User: An exposed phenylalanine on a loop marks this site on a bacterial molybdopterin synthase sulfur carrier subunit. Here are the target and a 92-residue minibinder.

Target: MNHEPISEDIQITVKLFAIFQEILATDEMQITLASGTSVSQIFDRLVSQHPHLEKWRSLTRYAVNLNFAEPQTILKNGDEVALIPPVSGG

Starting binder: DDEEDEEELELIEFLARKLEKFNSRMLFLFRMLRKNKREGSPEALKNIAIIMEVFDEFIAALEKEGDEDAEELIAALKRLLSRIRRKIAAAQ

Backbone model:
Amino acid sequence: MNHEPISEDIQITVKLFAIFQEILATDEMQITLASGTSVSQIFDRLVSQHPHLEKWRSLTRYAVNLNFAEPQTILKNGDEVALIPPVSGG
Amino acid sequence: DDEEDEEELELIEFLARKLEKFNSRMLFLFRMLRKNKREGSPEALKNIAIIMEVFDEFIAALEKEGDEDAEELIAALKRLLSRIRRKIAAAQ
């Protein structure tokens, strides 16, 4: 599964903090996504593997290339995405 | 008009060093703050407001825990946020 993506796939860097770092045991990951994928679909993938993260979905902010992004923002190859959980709460 | 930018830059550098050792999420948000302050557009001002709310929440969490090791960080954050708020208020 380490082949380079085909031209219609995109490579995304995902920066992880706090609870996401703990659960995924890393502060950063590379993922391959289909062209046309939105930023919120990254969260969907994480929840599918770690269902207890669902409670953080509505409290998590997205950033793409150091700008806050709406959940429906379409990703481009090479984008850096950050999942920014709340400082507190629950 | 921009004479506080040099003082803010010095404070920003201090905070970047402290946050690097303390909290990678807040360091990342600090980088976003710097980027948006340089752009200065109406959209950037919206982003700055959101970032400042997150820093307010962070300060409150640190104060609630009473962590003495965070006192310098809290003070520096409050100073930066106060300076930014004054600048935004003066522009209105």
């Amino acid at each position: 599964m380490n082949h380079e993506p085909i031209s219609e796939d995109i490579q995304i860097t995902v920066k992880l903090f706090a609870i996401f770092q703990e659960i995924l045991a890393t502060d950063e990951m590379q993922i391959t996504l289909a062209s046309g994928t939105s930023v919120s679909q990254i969260f969907d993938r994480l929840v599918s593997q770690h269902p207890h993260l669902e409670k953080w979905r509505s409290l998590t902010r997205y950033a793409v290339n150091l700008n806050f992004a709406e959940p429906q923002t379409i990703l481009k190859n090479g984008d850096e995405v950050a999942l920014i959980p709340p400082v507190s709460g629950g | 008009d921009d004479e506080e930018d040099e003082e803010e830059l010095e404070l920003i550098e201090f905070l970047a060093r402290k946050l690097e050792k303390f909290n990678s999420r807040m360091l990342f948000l600090f980088r976003m703050l710097r980027k948006n302050k340089r752009e200065g557009s109406p959209e950037a001002l919206k982003n700055i407001a959101i970032i400042m709310e997150v820093f307010d929440e962070f300060i409150a969490a640190l104060e609630k825990e009473g962590d003495e090791d965070a006192e310098e960080l809290i003070a520096a954050l409050k100073r930066l946020l106060s300076r930014i708020r004054r600048k935004i208020a003066a522009a209105q």

How do they meet?

Advisor: The binder's second helix lies across that phenylalanine, F17, and the target's L66, A82 and I84. Its third helix reaches the target's F68, R61 and V87. All structures and outcomes here come from computation, not experiment. Each round alters the template, meaning the best design so far.

User: Binder F28 rests against target F17, L66, A82 and I84, while binder A61 grazes target V87. Would you expect F28Y with A61V to destabilise the complex?

Advisor: No, the complex is likely stabilised, and this becomes the template. Y28 keeps the ring's contacts and adds a hydrogen bond to target E80, while V61 sits more fully against V87. Either the hydroxyl or the extra nonpolar bulk could explain the gain.

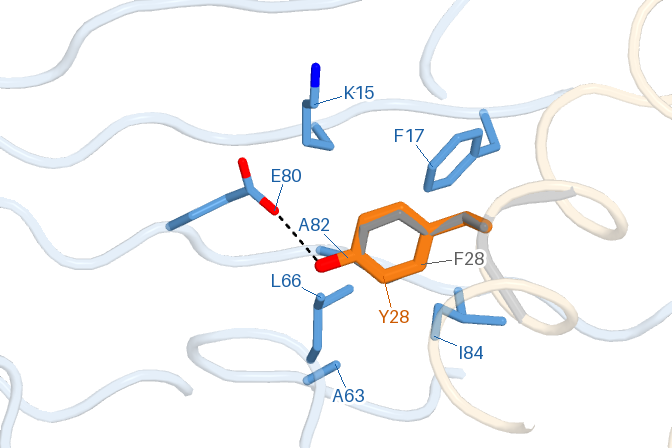
F28Y near target F17, L66, E80 and I84, with the old side chain gray, the new one orange and target residues blue. The close-ups each come from a single predicted structure, whose polar contacts are dashed; some don't hold up in repeat predictions, and the text doesn't count them.

User: Binder I51 touches target F68, and binder E57 lies along target V87. Does the I51L, E57H variant outperform the template?

Advisor: No, it is predicted to underperform. L51 still meets F68, but H57 leaves V87 and only brushes target S88. Binder L29 also loses F68. Thinner coverage of both nonpolar residues may be the cost.

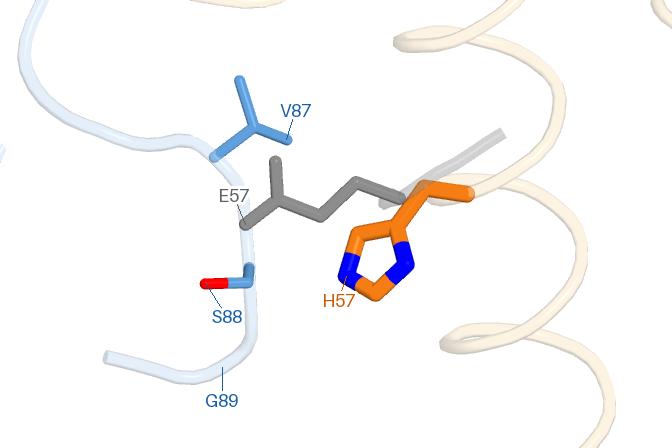
E57H beside target V87, S88 and G89.

User: Binder E57 and F58 both contact target V87. Indicate whether E57N with F58H raises, lowers or preserves binding.

Advisor: It lowers predicted binding. H58 stays on V87, N57 finds no lasting partner, and binder L29 and N47 slip off target F68. Histidine is more polar than phenylalanine and may suit valine less well, though the changes aren't tested separately.

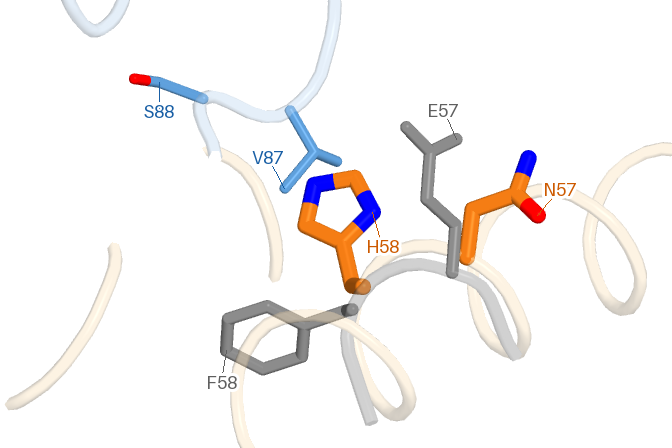
F58H and E57N near target V87 and S88.

User: Binder V54 skims target R61 and V87, and binder E57 leans on V87. Would V54A with E57A leave binding any different?

Advisor: No, it is essentially the same in the model, so the template stays. A54 still grazes V87 and A57 rests against it. Binder M26 gains V87 and binder R31 gains target L66, while L29 loses F68. These shifts may cancel, and the glutamate's charge seems dispensable here.

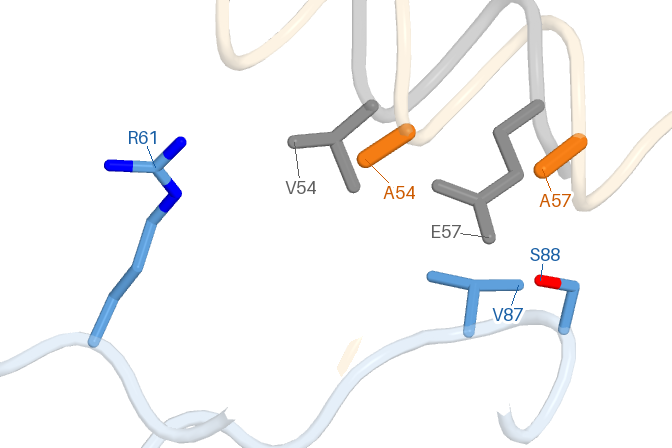
E57A and V54A with target R61, V87 and S88.

User: Binder I51 sits against target F68, and binder V61 against target V87. What's the verdict on I51M with V61I?

Advisor: Unfavourable, with weaker predicted binding. M51 keeps F68, and I61 reaches target S88 as well as V87. The contacts don't explain the decline.

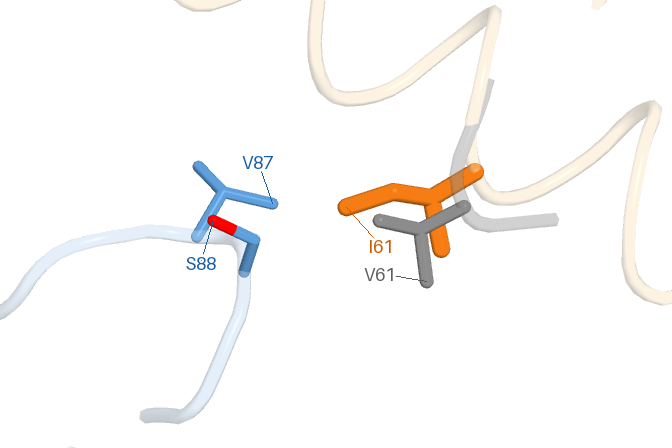
V61I next to target V87 and S88.

User: Binder Y28 nestles among target F17, L66, A82 and I84 and hydrogen-bonds to E80, while binder I51 meets F68. If Y28W and I51V were made, would binding suffer?

Advisor: Yes, it is expected to suffer. W28 adds target A63 but gives up the E80 bond, and V51 stays on F68. Binder S24 loses F17 and binder R25 loses target P85, so the larger ring may be nudging the helix out of place.

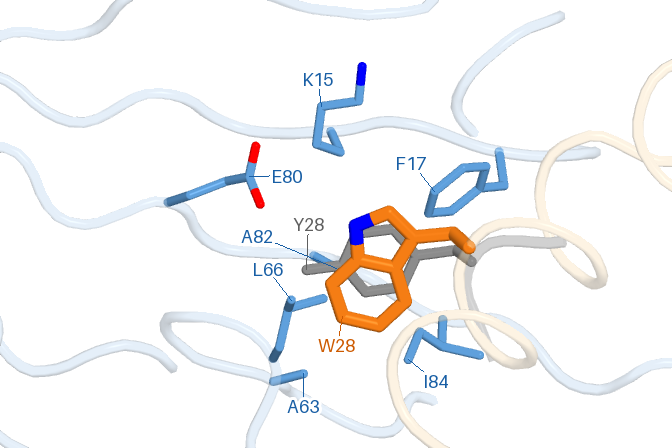
Y28W among target F17, A63, L66, E80 and I84.

User: Binder Y28 occupies that same patch, and binder N47 touches target F68. Would you expect Y28R with N47D to destabilise the complex?

Advisor: Yes, it is likely destabilised severely. The prediction cannot place the binder reliably, so no new contacts can be trusted. Both changes put charge where there were nonpolar partners, and burying charge is generally costly.

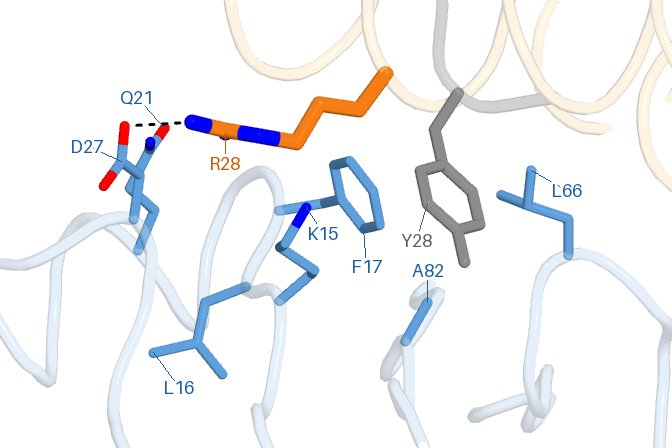
Y28R with target K15, F17, L66 and A82.

User: From the same contacts, Y28 in its patch and N47 on target F68, does the Y28V, N47I variant outperform the template?

Advisor: No, it is predicted to fall far short. I47 retains F68, but V28 keeps only F17, and binder L29 loses target F68 and I84. New contacts elsewhere, including a bond from binder S24 to the target A18 backbone, don't compensate. Valine is probably too small to fill the ring's space.

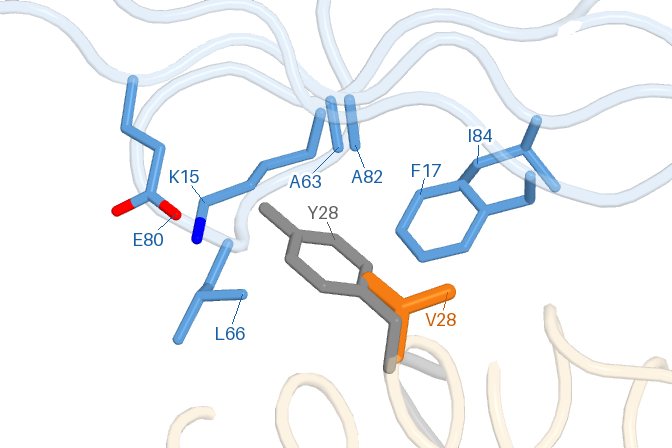
Y28V amid target F17, L66, A82 and I84.

User: Binder R25 lies over target F17, I84 and P85 and hydrogen-bonds to the P86 backbone. Binder M32 spans target A63, L66, N67 and F68. Indicate whether R25Q with M32L raises, lowers or preserves binding.

Advisor: It preserves modelled binding, and the template stands. Q25 covers the same residues but bonds to the P85 backbone instead. L32 keeps just L66 and F68, while binder Y28 trades its E80 bond for contact with A63. Neither the arginine nor the methionine appears essential.

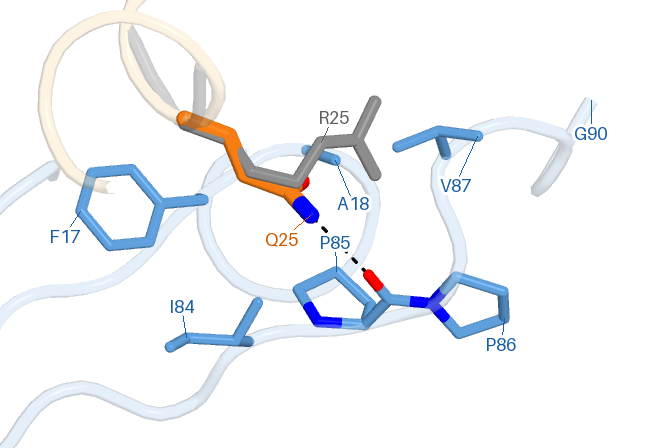
R25Q near target F17, I84, P85 and P86.

User: Binder R25 has those same partners, and binder I50 touches target R61 and F68. Would R25A with I50E leave binding any different?

Advisor: Yes, it is predicted to be stronger, making this the new template. A25 keeps F17 and P85 without the backbone bond, and E50 keeps F68. Binder V61 gains target S88, while N47 loses F68. The contacts offer no clear explanation, though an acid near target R61 may help.

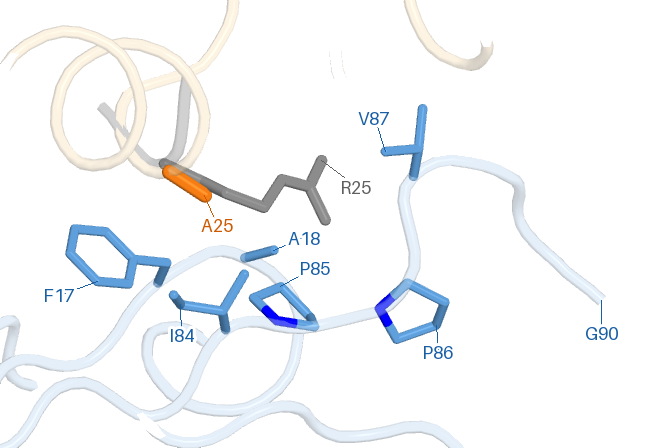
R25A near target F17, I84, P85 and P86.

User: Binder S24 touches target F17, and binder L29 contacts target F68 and I84. What's the verdict on S24I with L29Q?

Advisor: Very unfavourable, with much weaker predicted binding. I24 stays on F17 and Q29 keeps only I84. Binder N36 loses its bond to the target L66 backbone, and V61 leaves V87. A polar amide may fit this greasy surface poorly, or isoleucine may crowd F17.

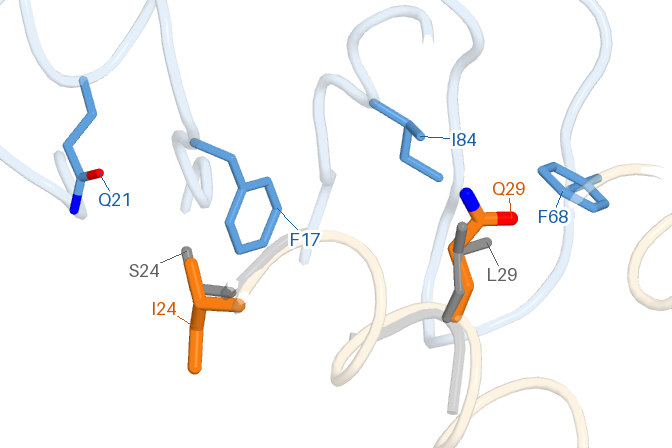
L29Q and S24I with target F17, F68 and I84.

User: Binder E39 has no consistent target partner, and binder I51 rests on F68. If E39K and I51V were made, would binding suffer?

Advisor: No, predicted binding actually improves, and both changes enter the template. K39 has no regular partner either, and V51 keeps F68. Binder Y28 moves its hydrogen bond from E80 to the L66 backbone and gains A63, and M26 gains V87. Meanwhile M32 loses A63, and binder K35 loses its bond to N67. The smaller valine may let the helices resettle, or the charge reversal may act at a distance. I51V also appears in the predicted decline with Y28W, so it is no guarantee.

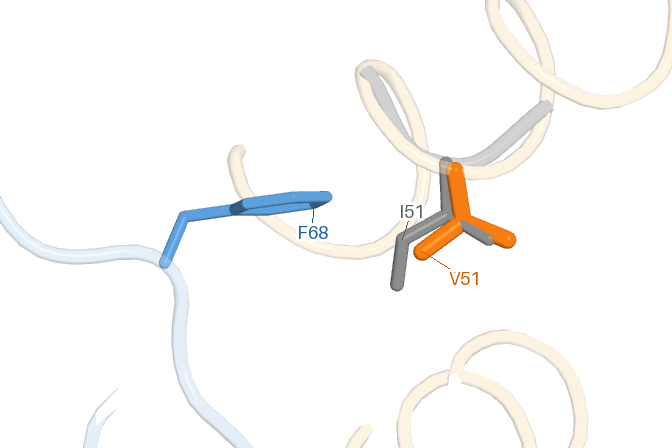
I51V beside target F68.

User: Binder E57 now only skims target R61 and V87, and binder F58 skims V87. Would you expect E57Y with F58M to destabilise the complex?

Advisor: Yes, it is likely destabilised by a wide margin. Y57 lies against V87 and S88, and M58 against V87. Binder M32 regains A63, but M26 loses V87 and L29 loses F68. Closer contact at this edge may come at the second helix's expense.

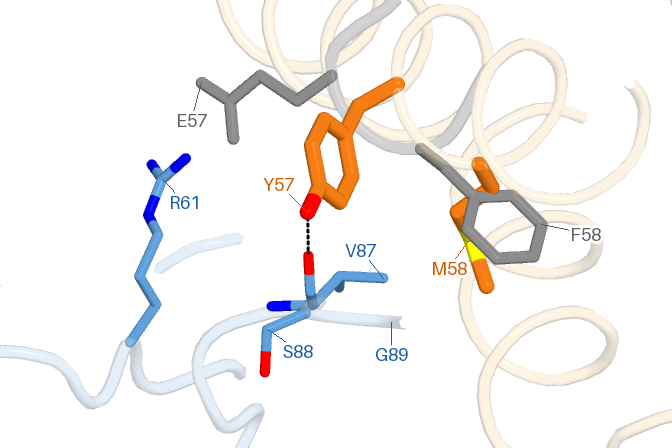
E57Y and F58M near target R61, V87 and S88.

User: Binder L29 touches target F68 and I84, and binder V54 touches target R61. Does the L29V, V54I variant outperform the template?

Advisor: No, they are predicted to perform alike, so the template is kept. V29 lets go of F68 as I54 picks it up, which may be an even exchange. Binder E57 forms a salt bridge with R61. Y28 returns its bond to E80 and loses A63 and I84.

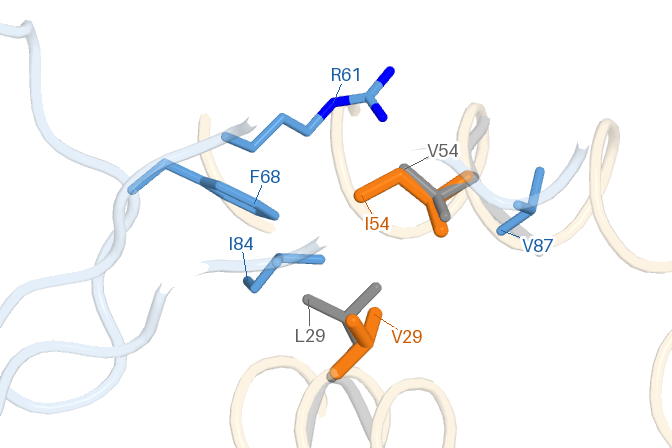
V54I and L29V with target R61, F68 and I84.

User: Binder S24 contacts target F17. Binder N47 now hydrogen-bonds to target N67 and the F68 backbone. Indicate whether S24K with N47S raises, lowers or preserves binding.

Advisor: It lowers computed binding. K24 stays on F17, but S47 only brushes N67 and F68, probably being too short to keep those bonds. Y28 again switches to E80, and binder E50 loses the salt bridge it makes with target R61 in the template. The bulkier lysine could contribute too.

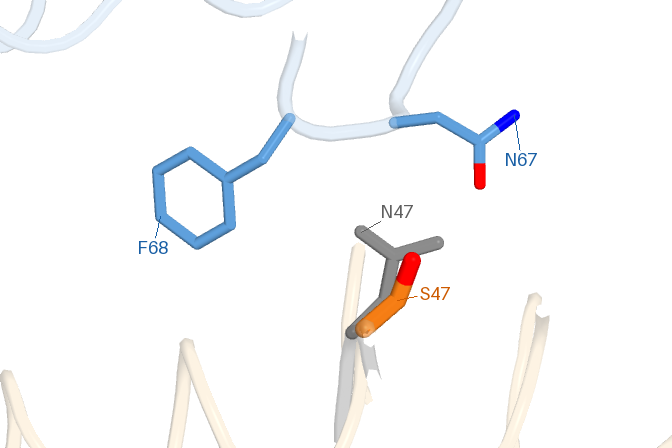
N47S beside target N67 and F68.

User: Binder A25 touches target F17, while binder E50 pairs with target R61 and leans on F68. Would A25E with E50L leave binding any different?

Advisor: Yes, it is expected to be weaker. E25 reaches F17 and P85, and L50 keeps F68 but cannot form the salt bridge. Binder V54 also loses R61, and N47 its bond to N67. The missing charge pair is a plausible cause, as is an acid against a nonpolar surface.

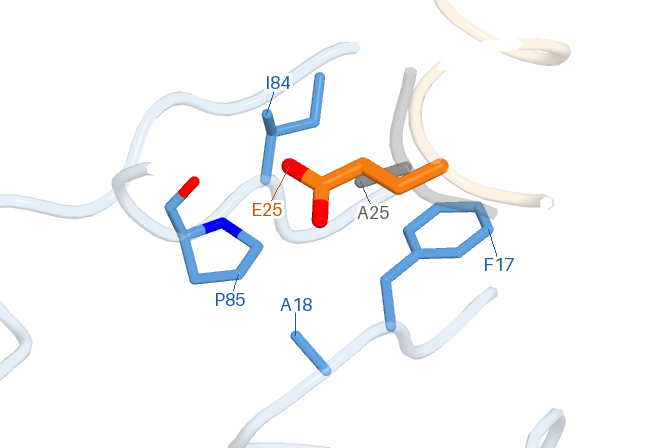
A25E near target F17, I84 and P85.

User: Which design comes out best overall?

Advisor: The one carrying R25A, F28Y, E39K, I50E, I51V and A61V. Its predicted binding is far better than the start's, and its interface is modelled with confidence.

Final binder: DDEEDEEELELIEFLARKLEKFNSAMLYLFRMLRKNKRKGSPEALKNIAEVMEVFDEFIAVLEKEGDEDAEELIAALKRLLSRIRRKIAAAQ

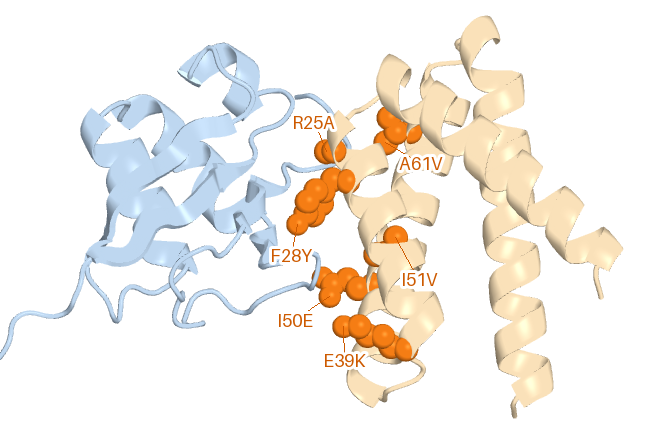
The whole final complex, with the target pale blue, the binder pale orange and side chains that differ from the start as orange spheres.

User: What does this target want from a binder?

Advisor: The predictions favour a tyrosine-sized ring at binder position 28, filling the patch formed by target F17, A63, L66, A82 and I84. Small residues at binder 24 and 25 sit well beside F17. Nonpolar side chains at 29, 32 and 51 cover target F68, while binder M26 meets V87.

Around that core, they favour polar partners: binder K35, N36 and N47 hydrogen-bonding to the target loop from N65 to F68, and binder E50 pairing with target R61.

Because the changes come in pairs, the cautions are inferences. The predictions argue against arginine, valine or tryptophan at 28, glutamine at 29, bulk at 24, leucine or methionine at 51, new rings at 57, and replacing N47 or F58.